Minibinder variants against a Corynebacterium DUF7426 family protein

The starting design was a helical minibinder of 65 residues, modelled with its second helix lying across a mostly helical surface of the target, a DUF7426 family protein from Corynebacterium. The target sequence may represent a single domain of that protein.

Target: MRNTILVRAFTHAPDRTPSGGTLNPRTQQPTNWEATRMTDFGQLDEQLDEYDISFTFKGEDYKVTPSAEQVLEFHRDYYNARKSDEDSGMGVWKRVAPLLGSKFNPKTAKISGGILEQVMEAGATYSQLERLVSAVHFKYVQGDDLAKAYFETGELGKAVDILKQKNNASQQD

Starting design: SLLEKVEEAIRIVESTDDESVLDEYEHLGWQVLFRLHSAGADGPEAREIRAAVRELRKAVKRKRQ

Predicted starting complex, target first:
């Protein structure tokens, strides 16, 4: 059951397009011929935020939108790591670095290029780099809420507690 | 200490079915392994921590099937 591994990324993908047919490239201009039985998702190219990742460090802004290929590659590598018996922890850095435009060399543990190099050159400590890398991981595995909670606290236990407090307050009982 | 954090994580994972908690503590295991790797830690305490991380990963897998 390999598809169960992609729970967060793909289990909510619509498998409910009953037509099975070709979607017109201009689904934003519906015709009456299929409107009653179609799922219309709206414009694919509509975006409110051009940057998936954004943060500040020492007064500087850092922004990047990973490519679709980079995100898909991250998910594949992450879910393969979950099935393995071994993970050296280097895998987290190797699969997150490309999302930040960076490269992680598993032979030397060196980071080069992209946002990770820039943040290191600005004076980030190991703990600050680890916080950023983990927050990005959680964004693409869990979602923005956990990622932000972890980025703000730097502690996994606190991040989960913050989310539970939010959920309890909104559900009541 | 890292060992105490991992041991607490095992207890938490064994007492819950919450998938977000399972995901968070799975990631803790990877963080601990990378900290040991980047520090070059290879002594008896590091081996004990690595063994605890293996138990944490087994606990997460049991909860997920």
């Amino acid at each position: 059951m390999r598809n169960t591994i992609l729970v967060r990324a793909f289990t909510h993908a619509p498998d409910r397009t009953p037509s099975g047919g070709t979607l017109n490239p201009r689904t934003q201009q519906p015709t009456n011929w299929e409107a009653t039985r179609m799922t219309d998702f709206g414009q694919l190219d509509e975006q409110l935020d051009e940057y998936d990742i954004s943060f500040t460090f020492k007064g500087e802004d850092y922004k990047v939108t990973p490519s679709a290929e980079q995100v898909l590659e991250f998910h594949r590598d992450y879910y393969n790591a979950r099935k393995s018996d071994e993970d050296s922890g280097m895998g987290v850095w190797k699969r997150v670095a490309p999302l930040l435009g960076s490269k992680f060399n598993p032979k030397t543990a060196k980071i080069s290029g992209g946002i990770l190099e820039q943040v290191m050159e600005a004076g980030a400590t190991y703990s600050q780099l680890e916080r950023l890398v983990s927050a990005v991981h959680f964004k693409y595995v869990q979602g923005d809420d956990l990622a932000k909670a972890y980025f703000e606290t730097g502690e996994l236990g606190k991040a989960v507690d913050i989310l539970k407090q939010k959920n309890n307050a909104s559900q009541q009982d | 200490s890292l060992l105490e954090k991992v041991e607490e994580a095992i207890r938490i994972v064994e007492s819950t079915d919450d998938e977000s908690v399972l995901d968070e503590y799975e990631h803790l295991g990877w963080q601990v392994l990378f900290r040991l790797h980047s520090a070059g830690a290879d002594g008896p305490e590091a081996r004990e921590i690595r063994a605890a991380v293996r138990e944490l990963r087994k606990a997460v897998k049991r909860k997920r099937q």

Near the beginning of helix 2, binder residues D23 and E24 met the target around Q142, F138 and L156. Further along, the binder's E26 and W30 reached target Y78, its H27 and Q31 reached target S134, and its F34 lay by target M90 and W93. From helix 3, R57 and K61 contacted the target loop containing S84 and D85. All structures and outcomes here came from a computational model and remain predictions, plausible but untested by experiment.

The first candidate carried R57D in helix 3, where the arginine had hydrogen-bonded to the backbone of target A81 and S84 and rested against D87. It ranked far lower than the starting design, and the binder could no longer be placed reliably. Aspartate is short and cannot donate hydrogen bonds to backbone carbonyls, and its charge was probably unwelcome beside this acidic loop.

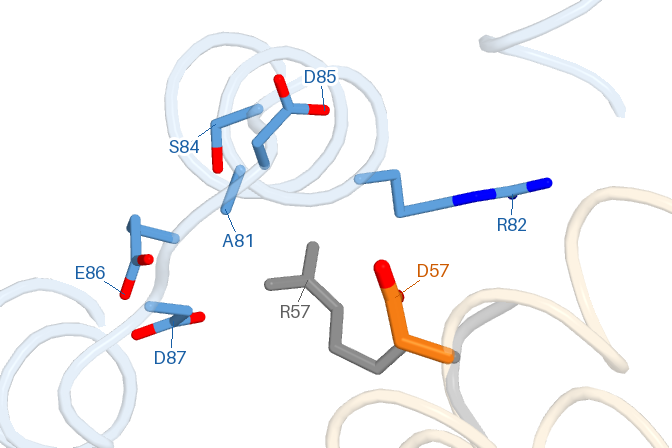
R57D laid onto the earlier pose, with the old side chain gray, the new one orange, and target residues including A81, S84 and D87 blue. Each close-up shows one of several predicted models, with close polar atoms joined by dashes; some don't hold up in repeat predictions, and the text doesn't count them.

D18Y changed a binder loop residue that only grazed target K164. The ranking stayed about level. The tyrosine found no steady partner, while binder W30 lost its hydrogen bond to target D87 and binder R57 traded the backbone of target A81 for that of E86. Position 18 seemed too peripheral to matter much.

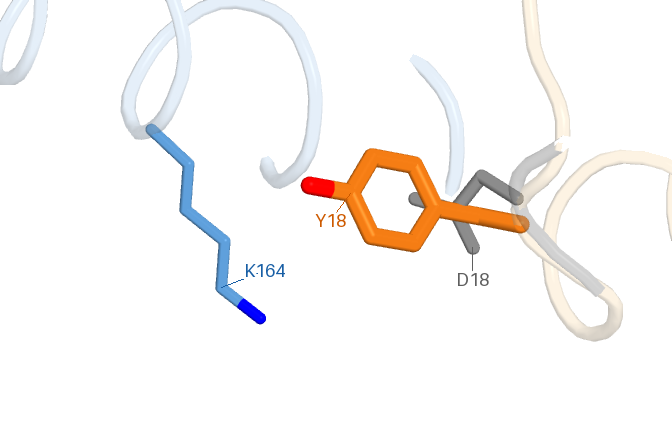
D18Y on the binder, shown with target K164.

In helix 2, H37Y replaced a histidine that leaned on target M90. The predicted effect was neutral. Tyrosine leaned on the same methionine, suggesting that either ring could supply this contact.

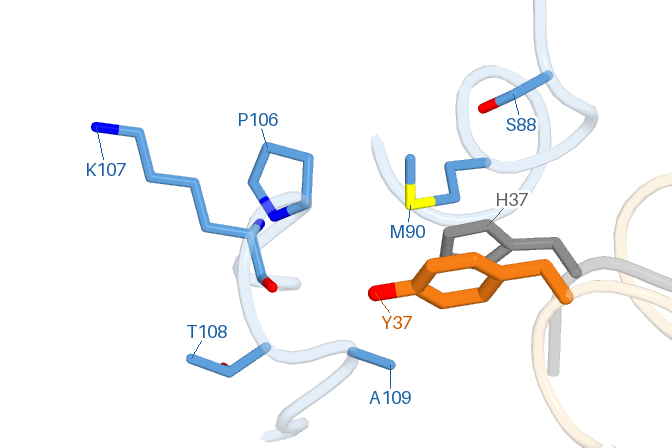
H37Y with target S88, M90 and the stretch from P106 to A109.

The next mutation, F34I, altered a side chain that lay against target G89, M90, W93, F104 and Y126. Predicted affinity fell sharply, and no dependable binding arrangement emerged. Isoleucine is also hydrophobic, but it branches at the beta carbon, next to the backbone, which may have suited the helix or its close approach to the target poorly.

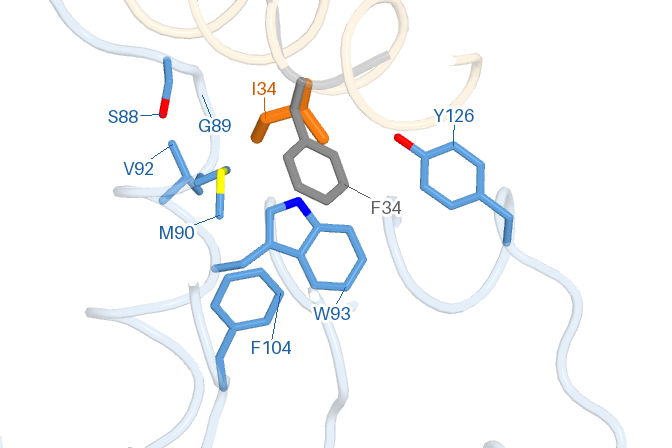
F34I superimposed on the earlier pose, among target G89, M90, W93, F104 and Y126.

H27L put leucine in place of a histidine that hydrogen-bonded to target S134 and H137 and also touched V92 and F138. The candidate ranked about the same as the starting design. The binder shifted, with leucine meeting target F138, V141 and Q142, and binder D23 losing its hold on that glutamine. Binder L2 now reached target L156, and binder K5 reached target G157 and V160, so new packing may have offset the lost hydrogen bonds.

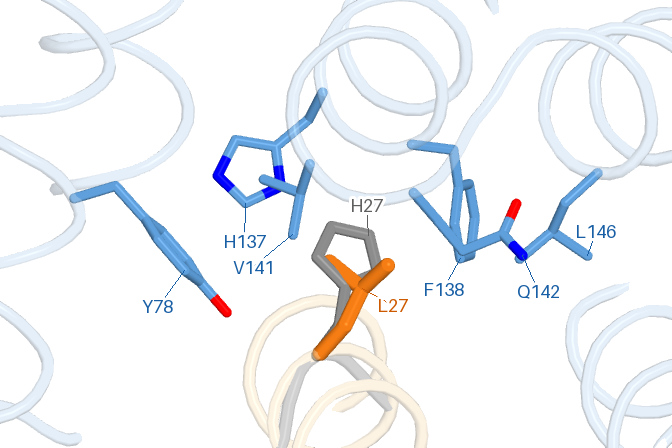
H27L with the old binder laid onto the new pose, beside target H137, F138, V141 and Q142.

With D18W, the loop aspartate at the fringe of target K164 became tryptophan. Predicted affinity was essentially unchanged. The large ring did reach target V160, L163 and K164, but other contacts were rearranged, and binder E26 lost its hydrogen bond to target Y78. The gains and losses may have cancelled.

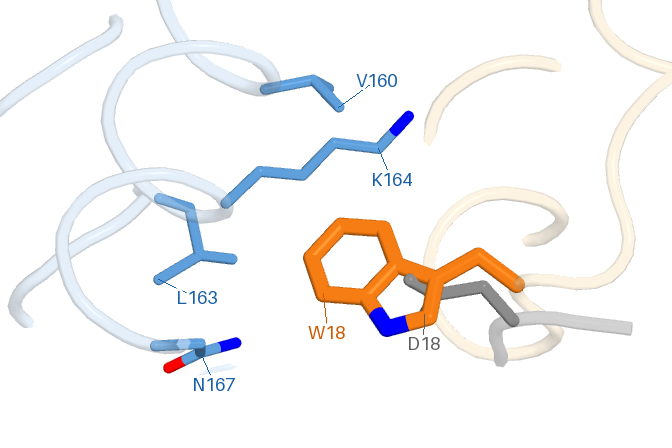
D18W near target V160, L163, K164 and N167.

W30H substituted a smaller ring for the tryptophan that sat among target Y78, A81, D87 and V92 and hydrogen-bonded to D87. This was predicted to diminish binding. The binder's position became uncertain, so new contacts could not be assigned, but histidine was probably too small to span the same space.

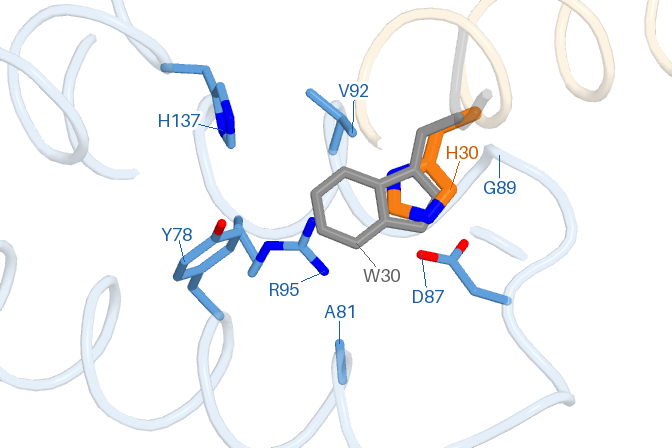
W30H with target Y78, A81, D87, V92 and H137.

D23N exchanged an acid for its amide at a position that touched and hydrogen-bonded to target Q142. The candidate ranked far higher and became the best design so far, so D23N was carried forward. Asparagine kept the hydrogen bond and added contact with target V141. Elsewhere, binder E26 settled against target Y78, and target S88 gained a contact with binder L33 and a backbone hydrogen bond with binder F34. Removing a charge beside a nonpolar residue plausibly let the whole helix seat more closely.

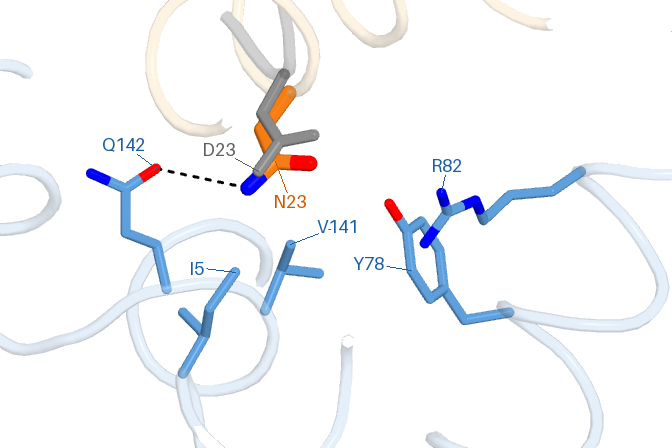
D23N with target V141, Q142, Y78 and R82.

On that background, R57N replaced the arginine that bonded to the backbone of target A81 and S84. The predicted effect was strongly negative. Asparagine only brushed target E86, and a salt bridge between binder E26 and target R82 disappeared. Since a neutral replacement fared badly just as the acidic one had, the position probably depended on arginine's reach, its positive charge, or both.

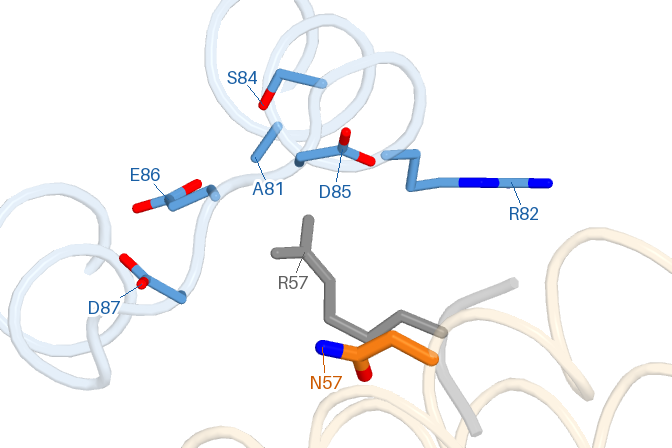
R57N beside target A81, R82, S84 and E86.

E24R reversed the charge of a glutamate that, in the best design so far, lay against target L146 and V160. The result was inferior by the score. Arginine hydrogen-bonded to target Q142 and contacted L146 and L156, but binder N23 lost its bond to that glutamine, and binder S20 now bonded to it through the backbone instead. Binder E26 also lost its packing against target Y78. The long side chain may have disturbed its neighbours more than its own contacts could repay.

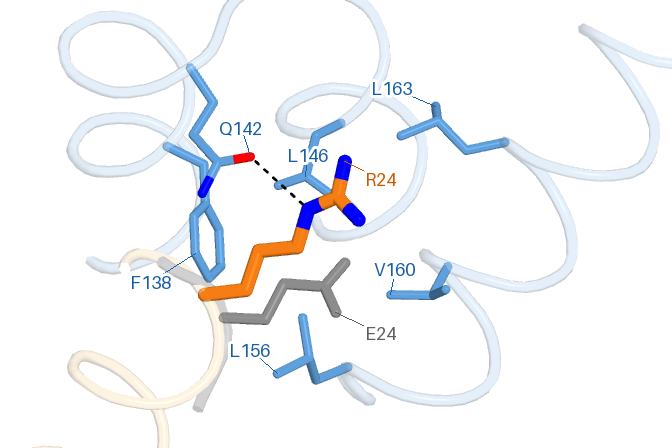
E24R among target F138, Q142, L146, L156 and V160.

The following candidate carried Q31H, at a glutamine that hydrogen-bonded to target E130, S134 and Y150. It ranked far lower, with no trustworthy placement on the target. A rigid, bulkier ring may not have fitted this polar site.

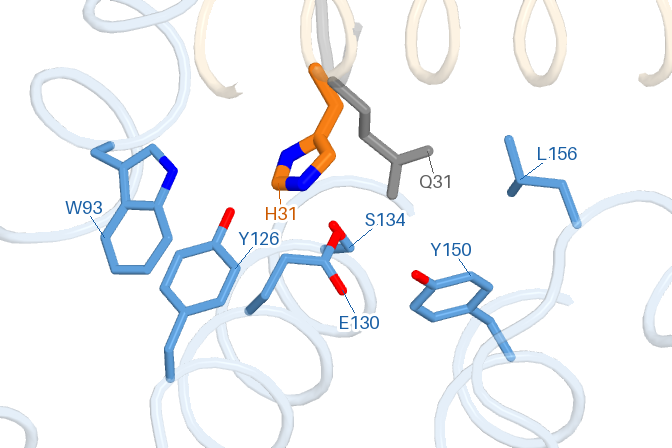
Q31H overlaid on the earlier pose, with target E130, S134 and Y150.

S20A removed a hydroxyl near the start of helix 2 that had hydrogen-bonded to target Q142. Predicted affinity rose, and S20A joined D23N in the best design so far. Alanine simply rested against the glutamine, with no other contacts changing. Its strong preference for helices, and the lower cost of shielding a methyl group from water, may have outweighed the lost bond.

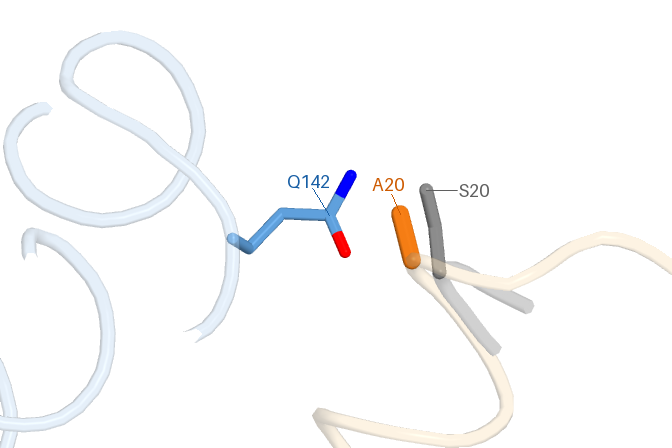
S20A next to target Q142.

E26D shortened a glutamate that lay against target Y78, hydrogen-bonded to it and formed a salt bridge with target R82. The mutation was predicted to diminish binding greatly. Aspartate made no lasting contact, and although binder E19 took up a salt bridge with R82, binder F34 and R57 lost their bonds to the backbone of target S88 and S84, respectively. With the charge unchanged, the missing length was the likely cause.

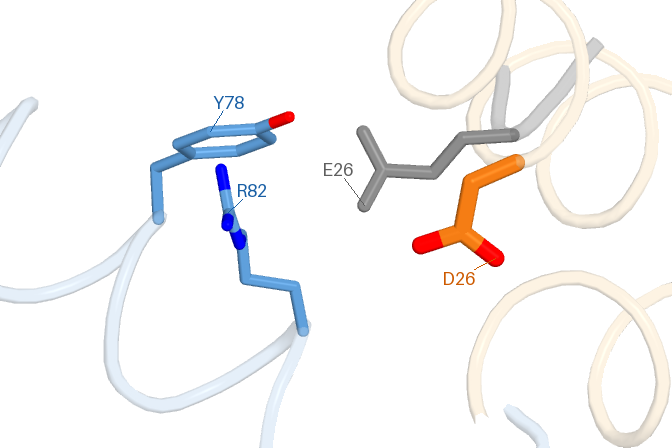
E26D with target Y78 and R82.

F34V placed valine where phenylalanine contacted target G89, M90, W93 and Y126 and shared a backbone hydrogen bond with S88. This candidate ranked lower. Valine retained the contacts from S88 to M90 but did not reach W93 or Y126. That loss may have contributed, though valine also shares isoleucine's beta branch, which helices tend to disfavor.

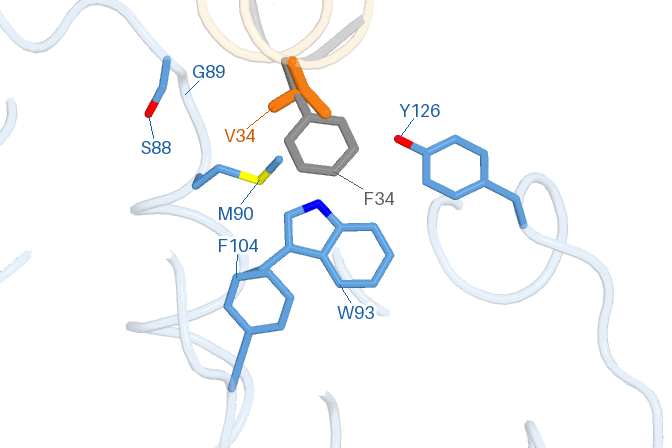
F34V with target S88, G89, M90, W93 and Y126.

F34E then introduced an acid in place of the same ring, beside target M90, W93 and Y126. By the score, it was about even with the best design so far. Glutamate kept the loop contacts and hydrogen-bonded to target Y126, despite losing W93 and approaching the like charge of target E130. An aromatic ring thus appeared dispensable, making beta branching the more likely problem with valine and isoleucine.

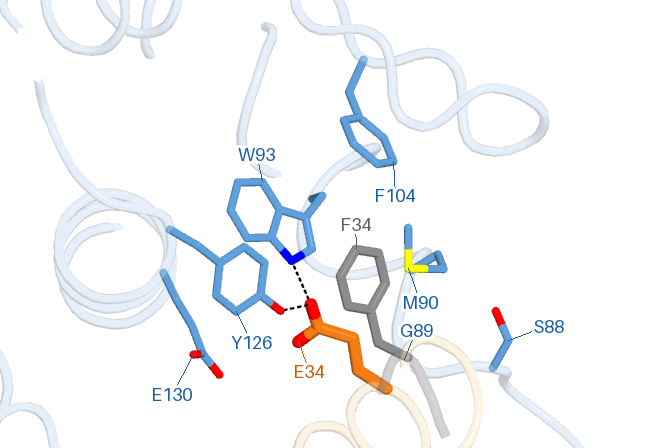
F34E with target S88, M90, W93, Y126 and E130.

E24A trimmed the glutamate that by now lay against target F138, L156, G157 and V160. The predicted effect was positive, and the mutation was kept alongside S20A and D23N. Alanine made only glancing contact with target F138, L146, L156 and V160, while binder E26 went from a salt bridge with target R82 to simple packing. Given the arginine result, this hydrophobic patch seemed to prefer a small neutral neighbour to a long one of either charge.

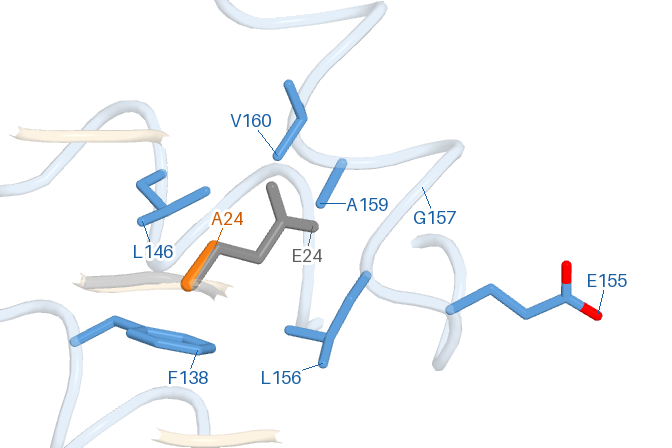
E24A facing target F138, L146, L156 and V160.

Built on that triple mutant, E19H changed a glutamate that only skimmed target Q142. The ranking hardly moved. Histidine was just as marginal a partner for the glutamine, and although binder L33 picked up a contact with target D87, position 19 appeared to contribute little.

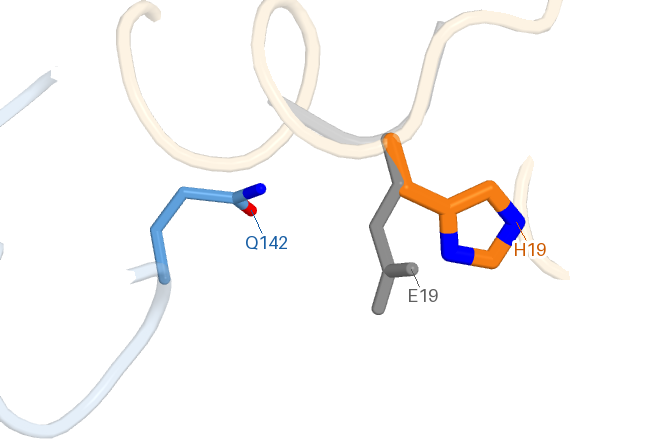
E19H near target Q142.

Q31D put a short acid where glutamine hydrogen-bonded to target E130 and Y150. Predicted binding held roughly steady. Aspartate lost those bonds and sat near the negative charge of E130, while binder H27 lost its bond to target H137 and binder L28 left target L156. New contacts, including binder W30 with target R82 and binder L33 and R50 with target D87, may have compensated, but the contacts did not clearly explain the tolerance.

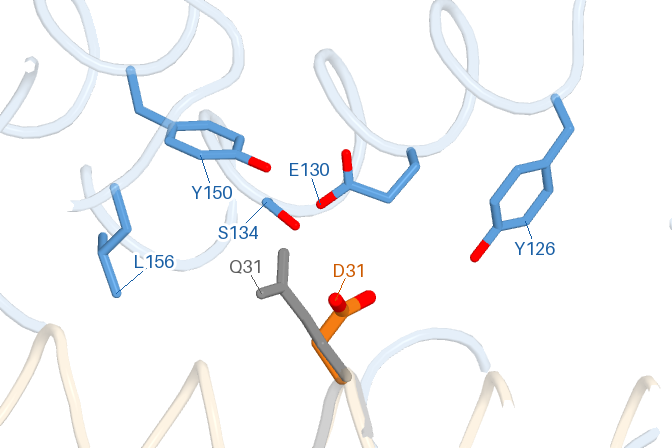
Q31D with target E130, S134, Y150 and L156.

F34S swapped the ring lying against target G89, M90, W93 and Y126 for a small polar side chain. The candidate ranked about equal to the best design so far. Serine touched target G89 and made a backbone hydrogen bond with S88, while target E130 gained a salt bridge with binder R35 and lost its bond to binder Q31. This again suggested that shape near the backbone mattered more here than hydrophobic bulk.

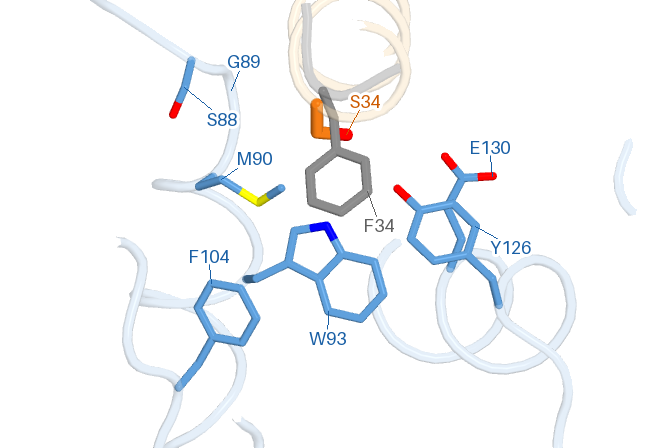
F34S with target S88, G89, W93, Y126 and E130.

The best design overall combined S20A, D23N and E24A. It ranked far higher than the starting design, and its interface was predicted with confidence.

Final design: SLLEKVEEAIRIVESTDDEAVLNAYEHLGWQVLFRLHSAGADGPEAREIRAAVRELRKAVKRKRQ

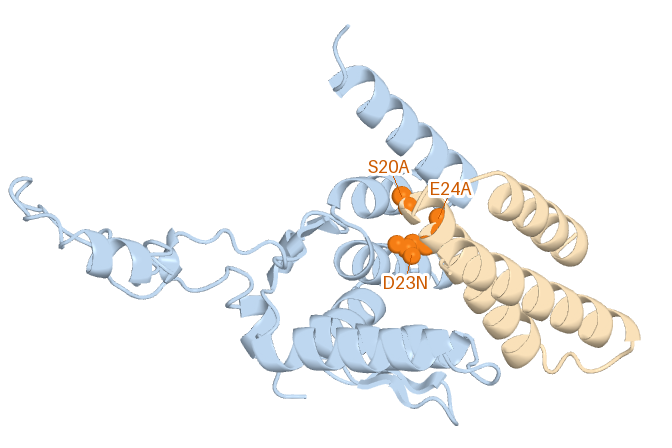
The whole final complex, with the target pale blue, the binder pale orange and the side chains changed by S20A, D23N and E24A as orange spheres.

Against this target, the predictions favored an interface carried by helix 2 and supported from helix 3. The binder positions that seemed to need reach or bulk were 26, with glutamate extending to target Y78 and R82; 30, with tryptophan among target Y78, A81, D87 and V92; and 57, with arginine bonding to the backbone of target A81 and S84. Where the start of helix 2 met target Q142 and the neighbouring hydrophobic surface, they favored compact, uncharged residues: alanine at 20, asparagine at 23 and alanine at 24.

The predictions disfavored shorter side chains at binder positions 26, 30 and 57, an acid at 23, long charged residues at 24, histidine at 31 and beta-branched residues at 34. They tolerated the mutations tried at 18, 19, 27 and 37, as well as aspartate at 31 and glutamate or serine at 34, but none of these offered a clear gain.